# PqqD nanobody: substitution log

The target is PqqD, the bacterial pyrroloquinoline quinone biosynthesis peptide chaperone.

Target sequence: MPSIGEIRSPGASTDRMMSDLHLPRLGRGVRLKYDPVRQTQMLLRPEGALALNSSATVVLELCDGKRTVQEIIAELEAKYESTDIADDIRDLLASLAELGVVVYADR

Starting nanobody sequence: QVQLVESGGGSVQAGGSLRLSCAASGVTGRIRAMGWFRQAPGKQREFVAAILILFELPYYADSVKGRFTITRDNAKNTMYLQMDSLKPEDTAVYYCNARIKDPSGDVYDYWGQGTQVTVSS

A model of the two together, with the target as the first chain:
């Protein structure tokens, strides 16, 4: 079960690097679709729909099963000229993986 | 100094509702996530719900999905937990948590002092 309340030990960087080599893609039956009535991107799955903000949308658009997490981070950091978002992206992908929204193609 | 202050706890009959609030103050860095944990007597603290701030993405423990709703207001430093269809097993002290990246780049978890929720059958 994911938890934001437990500070992981300083050794968590090794786990992060292993996670960075995964190839995330949208899970079975999951797709993105713009909802013009709500004017928002929707993540559609059999269990229901989840509204996404623009930041989450750009991450999920790169989850094609062919980019590693590391490559997704590098591409977005370059595009937005930022080095502050890597851990946010990792947290997002981990949370969506717990929900089955994201799966890893290399598994 | 970062401080998290919970409010809204209390006693309610099973099937009832409560709304918890958590106000963050003294933040000089960037809040990455805010959430709620709970601890019942004799049990370990367990995750309830959180929001990933950059993505405005709520997520929930299985035991509360469909009954609890976490939201954040436009001020961005106050978080709410709407708890509906409460059960006696929801009885616990509820703690607010925030994961904050300070200006030096280090990440810390901060905790409130807790608010008691009691659900009687």

Residues are numbered sequentially along each chain shown. Every structure here is a computed model, and every change in binding is a prediction scored from those models, not a measurement.

## p.Phe55Arg

This candidate ranks far worse than the starting design, which stays the best design so far. Phe55, in the binder's CDR2, sits among target residues Ser55, Ala56, Val59, Asp88, Ile89 and Leu92, and its backbone hydrogen-bonds to target Asn53. With Arg55 the model finds no reliable placement of the binder, so no new contacts can be read. A likely reason is that a charged side chain is poorly suited to a largely greasy pocket.

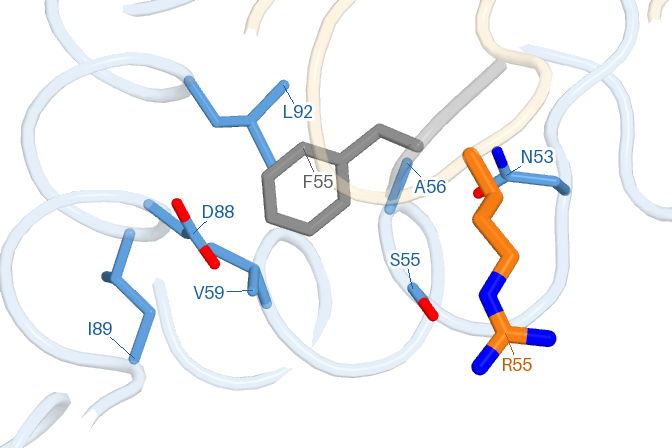
Close-up of p.Phe55Arg with the old side chain in gray, the new one in orange and target residues Asn53, Ser55, Ala56, Val59, Asp88, Ile89 and Leu92 in blue. The close-ups each come from a single predicted structure, whose polar contacts are dashed; the text goes by what most predictions agree on, which may be fewer bonds.

## p.Arg30Ile

Predicted binding is greatly reduced, and the starting design is kept. Arg30 lies in CDR1 of the binder, where its side chain hydrogen-bonds to the backbone of target Asp84 and forms salt bridges with target Asp84 and Asp88. The Ile30 candidate gives no dependable arrangement of the two chains. Isoleucine carries no charge, so it cannot replace those salt bridges, which probably accounts for much of the drop.

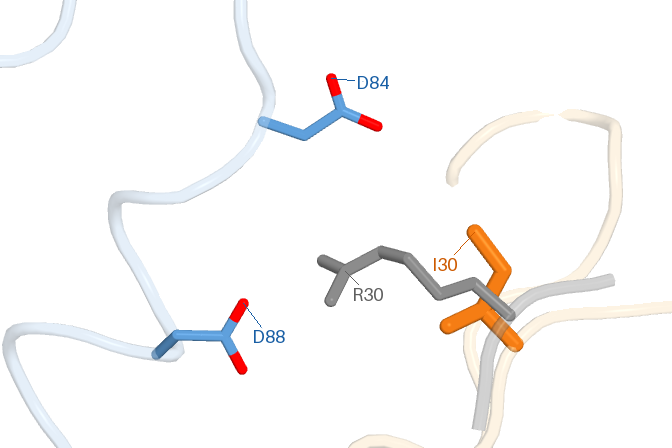
Close-up of p.Arg30Ile beside target residues Asp84 and Asp88.

## p.Leu57Ile

Here predicted binding is essentially unchanged, and the substitution is not carried forward. Leu57, in the binder's CDR2, rests against target Leu50. Ile57 keeps that contact and also reaches target Leu92. The two side chains are equally greasy and alike in size, which may be why the exchange matters so little.

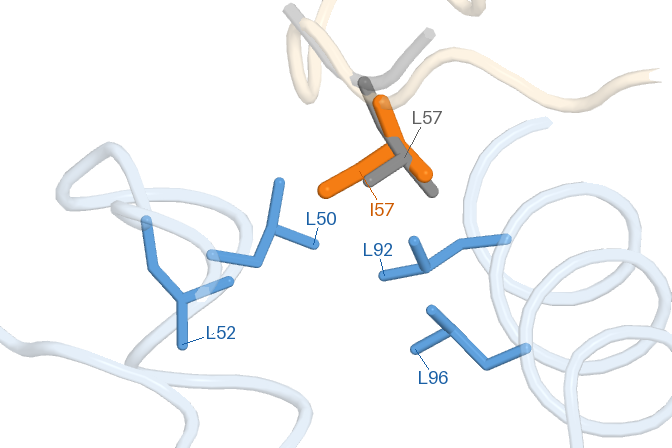
Close-up of p.Leu57Ile with target residues Leu50, Leu52, Leu92 and Leu96.

## p.Leu52Tyr

The Tyr52 candidate ranks worse, so the starting design remains the reference. In CDR2, the binder's Leu52 lies against target Asp91 and Leu92. Tyr52 makes only marginal contact with target Asp91 and Ser95, and the contact with Leu92 is gone. Elsewhere, the binder's Arg99 comes near target Arg8, placing two positive charges close together. The loss of a greasy contact with Leu92 is a plausible cause of the poorer ranking.

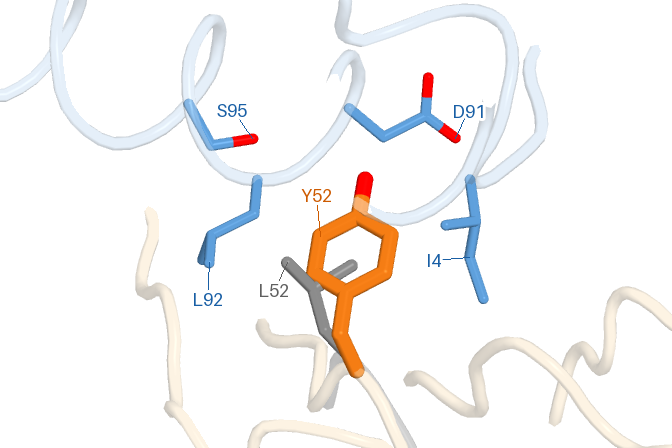
Close-up of p.Leu52Tyr with target residues Ile4, Asp91, Leu92 and Ser95.

## p.Leu54Phe + p.Tyr59His

Together, these two CDR2 substitutions rank far better, and both are carried forward in the new best design so far. Binder Leu54 touches target Asp88, while its backbone hydrogen-bonds to target Asn53. Phe54 keeps both interactions and adds contacts with target Ser55 and Ile85. At position 59, Tyr touches target Ser95, whereas His59 hydrogen-bonds to target Glu98 and lies against Glu98 and Leu99. The binder's Leu57 also gains contact with target Leu92. The broader contact fits the improved prediction, but the pair was tested together, so neither substitution can claim the credit.

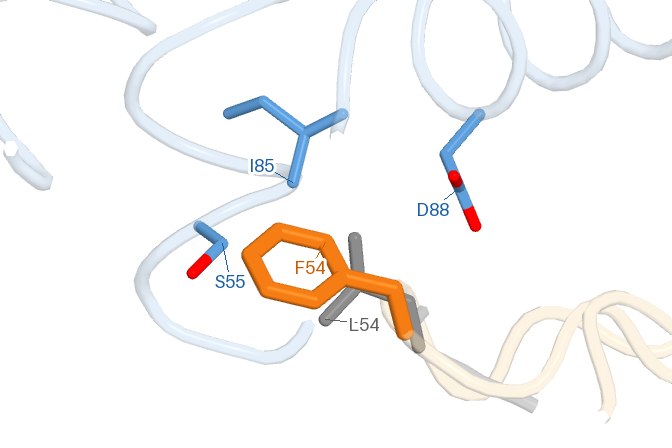
Close-up of p.Leu54Phe with target residues Ser55, Ile85 and Asp88.

## p.Phe54His + p.Tyr108Trp

This double candidate ranks far worse than the best design so far, and neither substitution is kept. In CDR2, His54 retains the backbone hydrogen bond to target Asn53 and the contact with target Ser55, but loses Phe54's contacts with target Ile85 and Asp88. In CDR3, Tyr108 only grazes target Gly5, and Trp108 has no lasting contact with the target. The smaller, more polar His54 may fill this site less well, though the pairing leaves each substitution's share unknown.

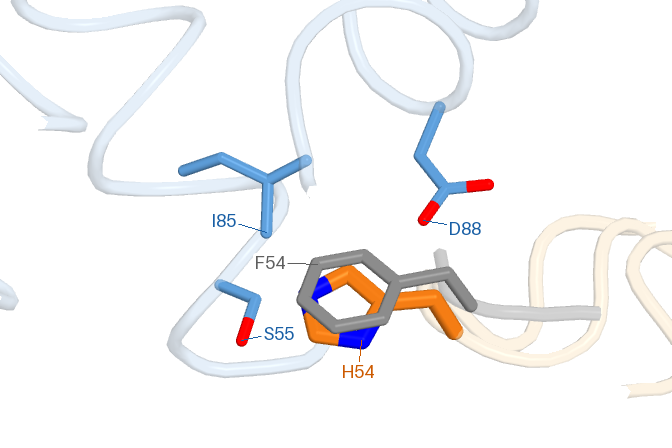
Close-up of p.Phe54His with target residues Ser55, Ile85 and Asp88.

## p.Arg32Lys

Predicted binding is reduced, and Arg32 stays. This CDR1 side chain of the binder hydrogen-bonds to the backbone of target Asp87, lies against that residue, and forms salt bridges with target Asp87 and Asp91. Lys32 keeps the positive charge but is left with a single salt bridge, to target Asp88. Charge alone therefore seems insufficient here; arginine's larger charged group may serve this acidic cluster better.

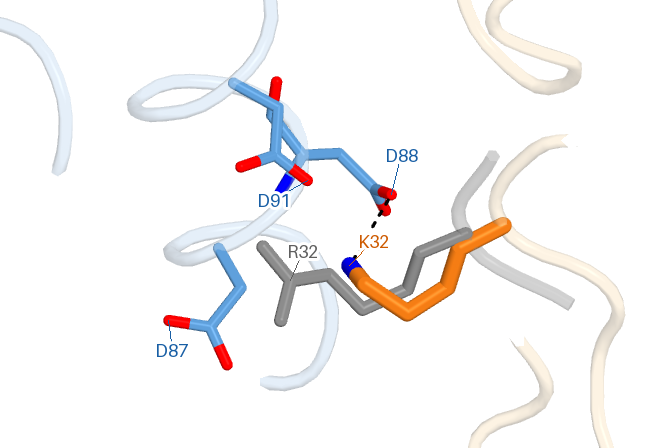
Close-up of p.Arg32Lys with target residues Asp87, Asp88 and Asp91.

## p.His59Tyr + p.Lys101Arg

The pair ranks worse, leaving the best design so far as it was. In CDR2, Tyr59 gives up His59's hydrogen bond to target Glu98 and its contacts with Glu98 and Leu99, and touches target Arg8 instead. In CDR3, Arg101 still touches target Asp84 but no longer forms the salt bridge made by Lys101. The binder's Arg99 and Trp111 gain contacts with target Gly5 and Ser3, respectively. Lost polar and charged interactions may outweigh these gains, but the two substitutions' effects cannot be separated.

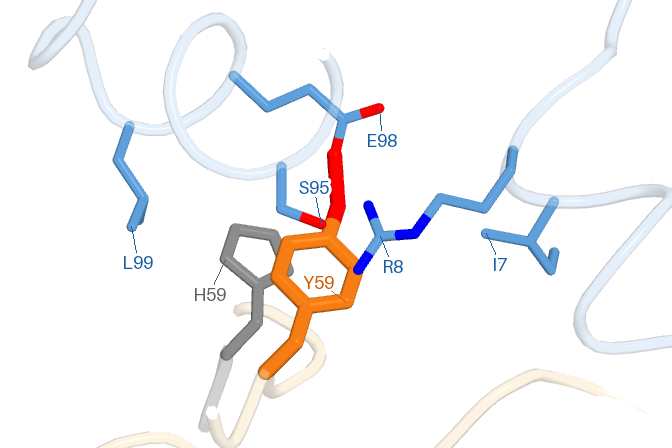
Close-up of p.His59Tyr with target residues Ile7, Arg8, Ser95, Glu98 and Leu99.

## p.Tyr108His

For this candidate, predicted binding is about the same, and Tyr108 is retained. The CDR3 tyrosine has only a marginal contact with target Gly5, while His108 has no stable contact with the target at all. With so little interaction to lose, a small effect is unsurprising.

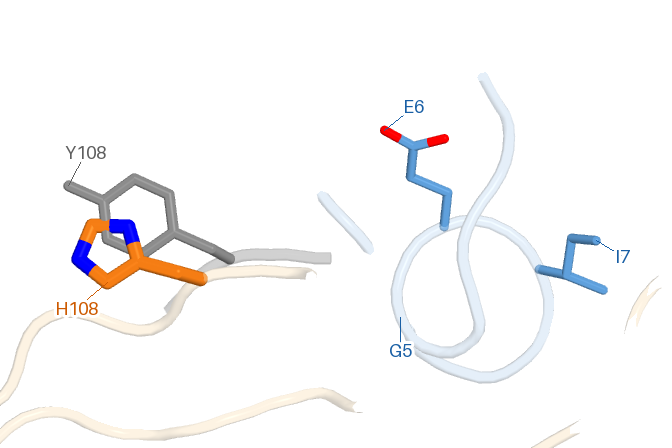
Close-up of p.Tyr108His with target residues Gly5, Glu6 and Ile7.

## p.Arg30Leu

Leu30 ranks far worse, and the best design so far keeps Arg30. The CDR1 arginine's hydrogen bond to the backbone of target Asp84 disappears, as do its salt bridges with target Asp84 and Asp88. Leu30 merely brushes Asp84. A new contact between the binder's Glu56 and target Asn53 does not rescue the prediction. As with isoleucine, the likely problem is an uncharged side chain facing acidic residues.

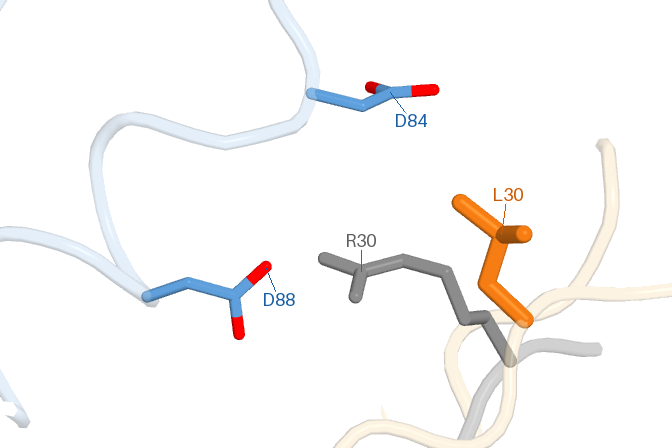
Close-up of p.Arg30Leu beside target residues Asp84 and Asp88.

## p.Leu52Lys

Predicted binding is reduced, so Leu52 is retained. In CDR2, Lys52 forms a salt bridge with target Asp91 but gives up Leu52's contacts with target Asp91 and Leu92. Nearby, the binder's Leu57 loses its contacts with target Leu92 and Leu96. The new charge pairing apparently does not make up for the lost greasy contact, a reading that also fits the Tyr52 candidate.

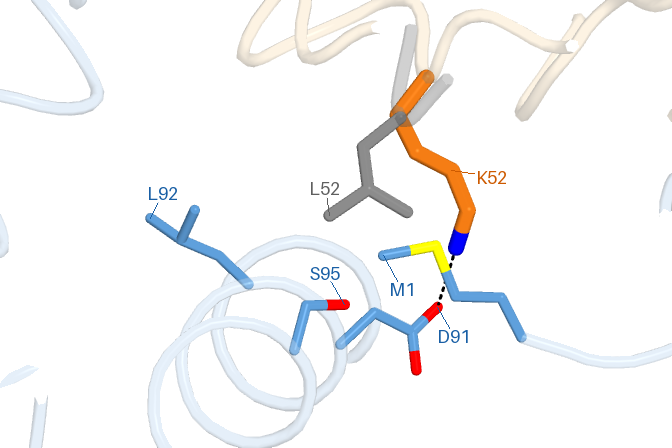
Close-up of p.Leu52Lys with target residues Met1, Asp91, Leu92 and Ser95.

## p.Phe55Val + p.Tyr110Phe

This combination ranks far worse, and the best design so far is unchanged. Neither Val55 in CDR2 nor Phe110 in CDR3 can be assigned contacts, because the model does not settle on a credible complex. Before the change, the binder's Phe55 fills the pocket around target Ala56, Val59, Ile89 and Leu92, while Tyr110 only skims target Ile4. Valine is greasy but much smaller than phenylalanine, so it may leave that pocket underfilled; the double change prevents a firm assignment.

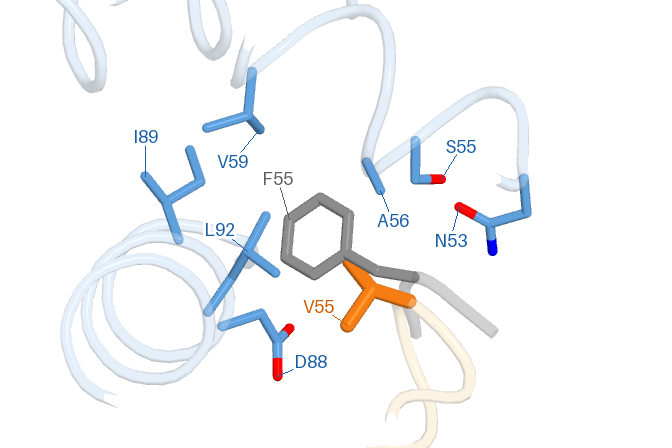
Close-up of p.Phe55Val with target residues Asn53, Ser55, Ala56, Val59, Asp88, Ile89 and Leu92.

## p.Tyr110Asp

Predicted binding is roughly unchanged, and the substitution is not adopted. Tyr110, in the binder's CDR3, has only a slight contact with target Ile4, and Asp110 has no lasting contact. The neighboring binder residue Trp111 gains a contact with target Ser3. Position 110 appears to contribute little in this model.

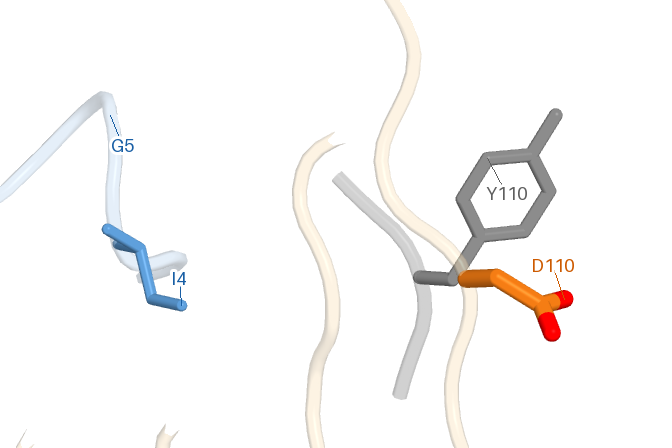
Close-up of p.Tyr110Asp with target residues Ile4 and Gly5.

## p.Asp102Leu

The candidate ranks about the same, and Asp102 stays. Neither the original CDR3 aspartate nor Leu102 makes a stable contact with the target. Even this large change in polarity, from charged to greasy, has little predicted effect, probably because the side chain lies away from the interface.

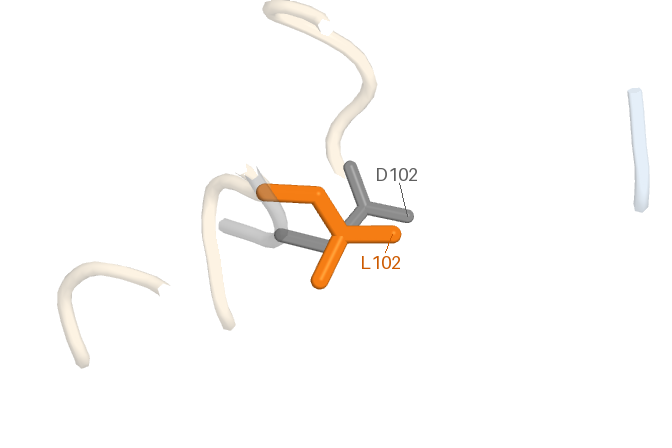
Close-up of p.Asp102Leu, with no target residue close enough to be drawn.

## p.Phe55Trp

Trp55 ranks worse than the best design so far, which keeps Phe55. The CDR2 tryptophan preserves every listed contact of Phe55, including the backbone hydrogen bond to target Asn53, and its side chain adds a hydrogen bond to the backbone of target Asp88. Around it, however, the binder's Leu52 loses target Leu92, and Phe54 loses target Ile85 and Asp88. The larger ring system may disturb its neighbors.

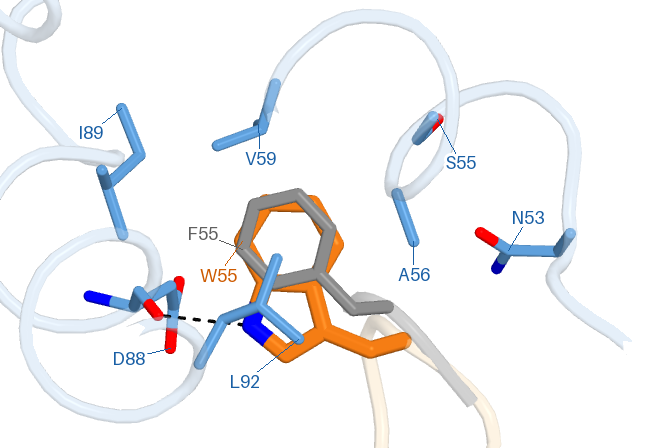
Close-up of p.Phe55Trp with target residues Asn53, Ser55, Ala56, Val59, Asp88, Ile89 and Leu92.

## p.Phe55Tyr

Again predicted binding is reduced, and Phe55 remains. Tyr55 keeps the backbone hydrogen bond to target Asn53 and most of the surrounding contacts, but loses target Ile89. The binder's Phe54 also loses target Ile85 and Asp88, and Arg30 loses its hydrogen bond to the backbone of target Asp84. Tyrosine's added polar group may be less welcome in this mostly greasy pocket.

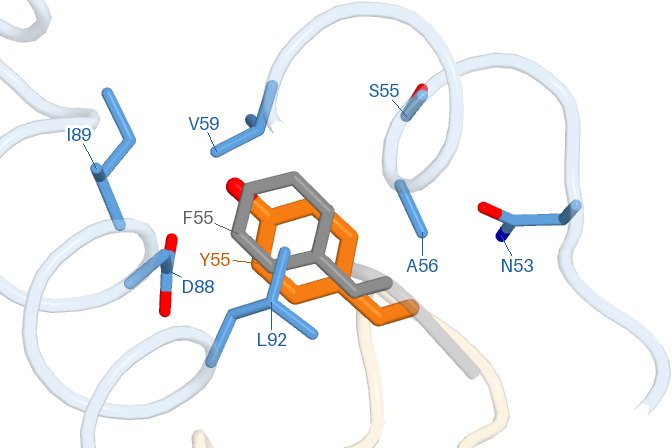
Close-up of p.Phe55Tyr with target residues Asn53, Ser55, Ala56, Val59, Asp88, Ile89 and Leu92.

## p.Ala33Ile

This candidate ranks better, and Ile33 is carried forward in the new best design so far. Ala33, in the binder's CDR1, has no stable target contact in the preceding design. Ile33 gains slight contacts with target Arg8 and Asp91, while the binder's His59 adds one with target Ser95. These changes are modest, and do not fully explain the improvement.

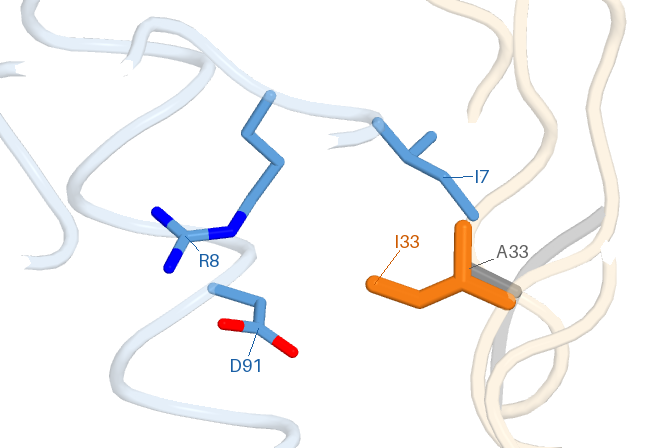
Close-up of p.Ala33Ile with target residues Ile7, Arg8 and Asp91.

## p.Arg30Lys + p.His59Arg

Predicted binding is about the same, and neither substitution is adopted. In CDR1, Lys30 keeps the hydrogen bond to the backbone of target Asp84 and forms salt bridges with target Asp84 and Asp88. In CDR2, Arg59 replaces His59's hydrogen bonds to target Ser95 and Glu98 with a salt bridge to Glu98, and touches Ser95 and Leu99. The binder shifts, losing Arg32's salt bridge with target Asp88 and Lys101's contact with Asp84. Retained positive charge at position 30 may help preserve binding, but the paired test cannot show whether one change offsets the other.

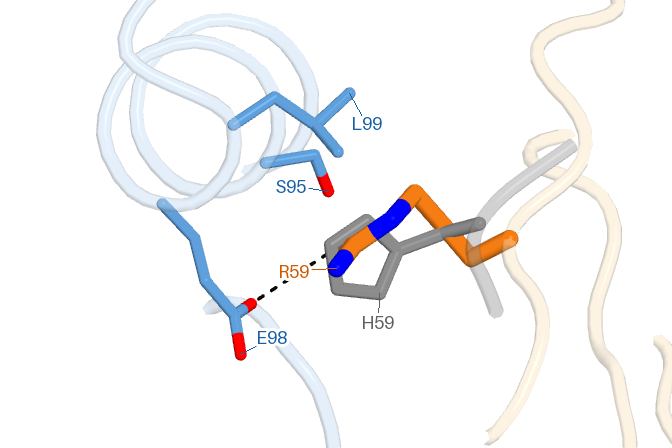
Close-up of p.His59Arg with target residues Ser95, Glu98 and Leu99.

## p.Leu57Phe

Phe57 ranks better and is carried forward as part of the new best design so far. The CDR2 leucine touches target Leu50 and Leu96; phenylalanine keeps both contacts and adds target Leu52, Leu92 and Leu99. The binder also shifts slightly in its placement, and Phe55 gains contact with target Leu76. A larger greasy side chain probably covers this leucine-rich patch more fully, consistent with the neutral result for similarly sized isoleucine.

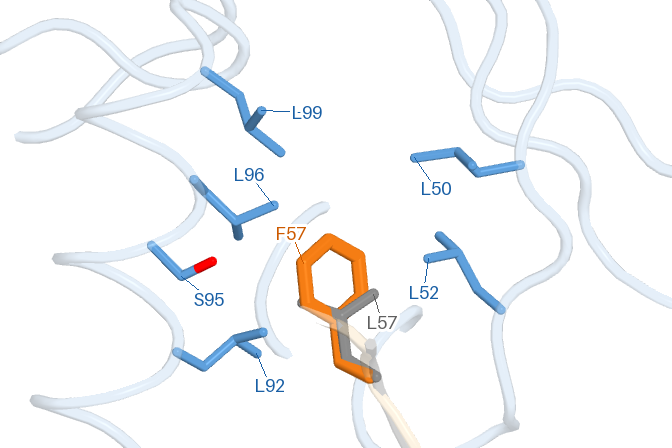
Close-up of p.Leu57Phe with target residues Leu50, Leu52, Leu92, Ser95, Leu96 and Leu99.

## Overall best design

The overall best design combines p.Ala33Ile, p.Leu54Phe, p.Leu57Phe and p.Tyr59His. It ranks far better than the starting design, with a confidently predicted interface.

Final nanobody sequence: QVQLVESGGGSVQAGGSLRLSCAASGVTGRIRIMGWFRQAPGKQREFVAAILIFFEFPHYADSVKGRFTITRDNAKNTMYLQMDSLKPEDTAVYYCNARIKDPSGDVYDYWGQGTQVTVSS

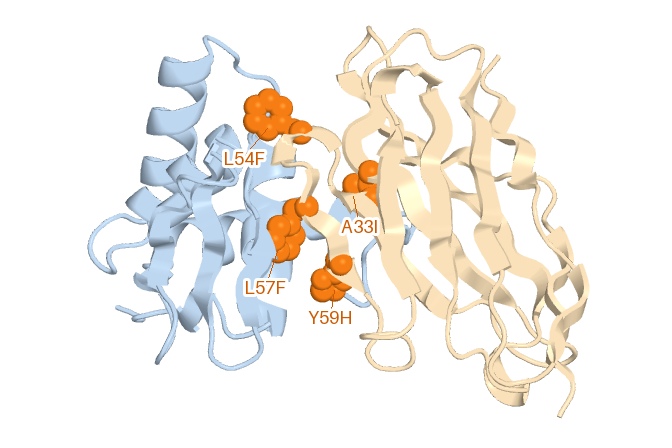
The whole final complex, with the target in pale blue, the binder in pale orange and the side chains that differ from the start as orange spheres.

## What this target wants from a binder

The predictions favor a greasy CDR2 flanked by positive charge in CDR1. Phe55 is central: arginine, tyrosine and tryptophan all rank worse there, as does valine in a paired test. Leu52 is preferred over tyrosine or lysine, and phenylalanine at 57 outperforms leucine against the target's leucine-rich patch. Phenylalanine at 54 looks favorable, but both tests there included a second substitution.

Position 30 needs positive charge facing target Asp84 and Asp88; isoleucine and leucine fail badly in the predictions, while lysine is tolerated alongside p.His59Arg. At position 32, arginine is favored over lysine. Histidine at 59 offers polar contacts with target Ser95 and Glu98, though its separate contribution is unresolved. Isoleucine at 33 helps for reasons the contacts only partly show.

The predictions advise against removing the charge at 30, or placing charge at 52 or 55. Positions 102, 108 and 110 tolerate the single substitutions tried, so they appear less important to this interface.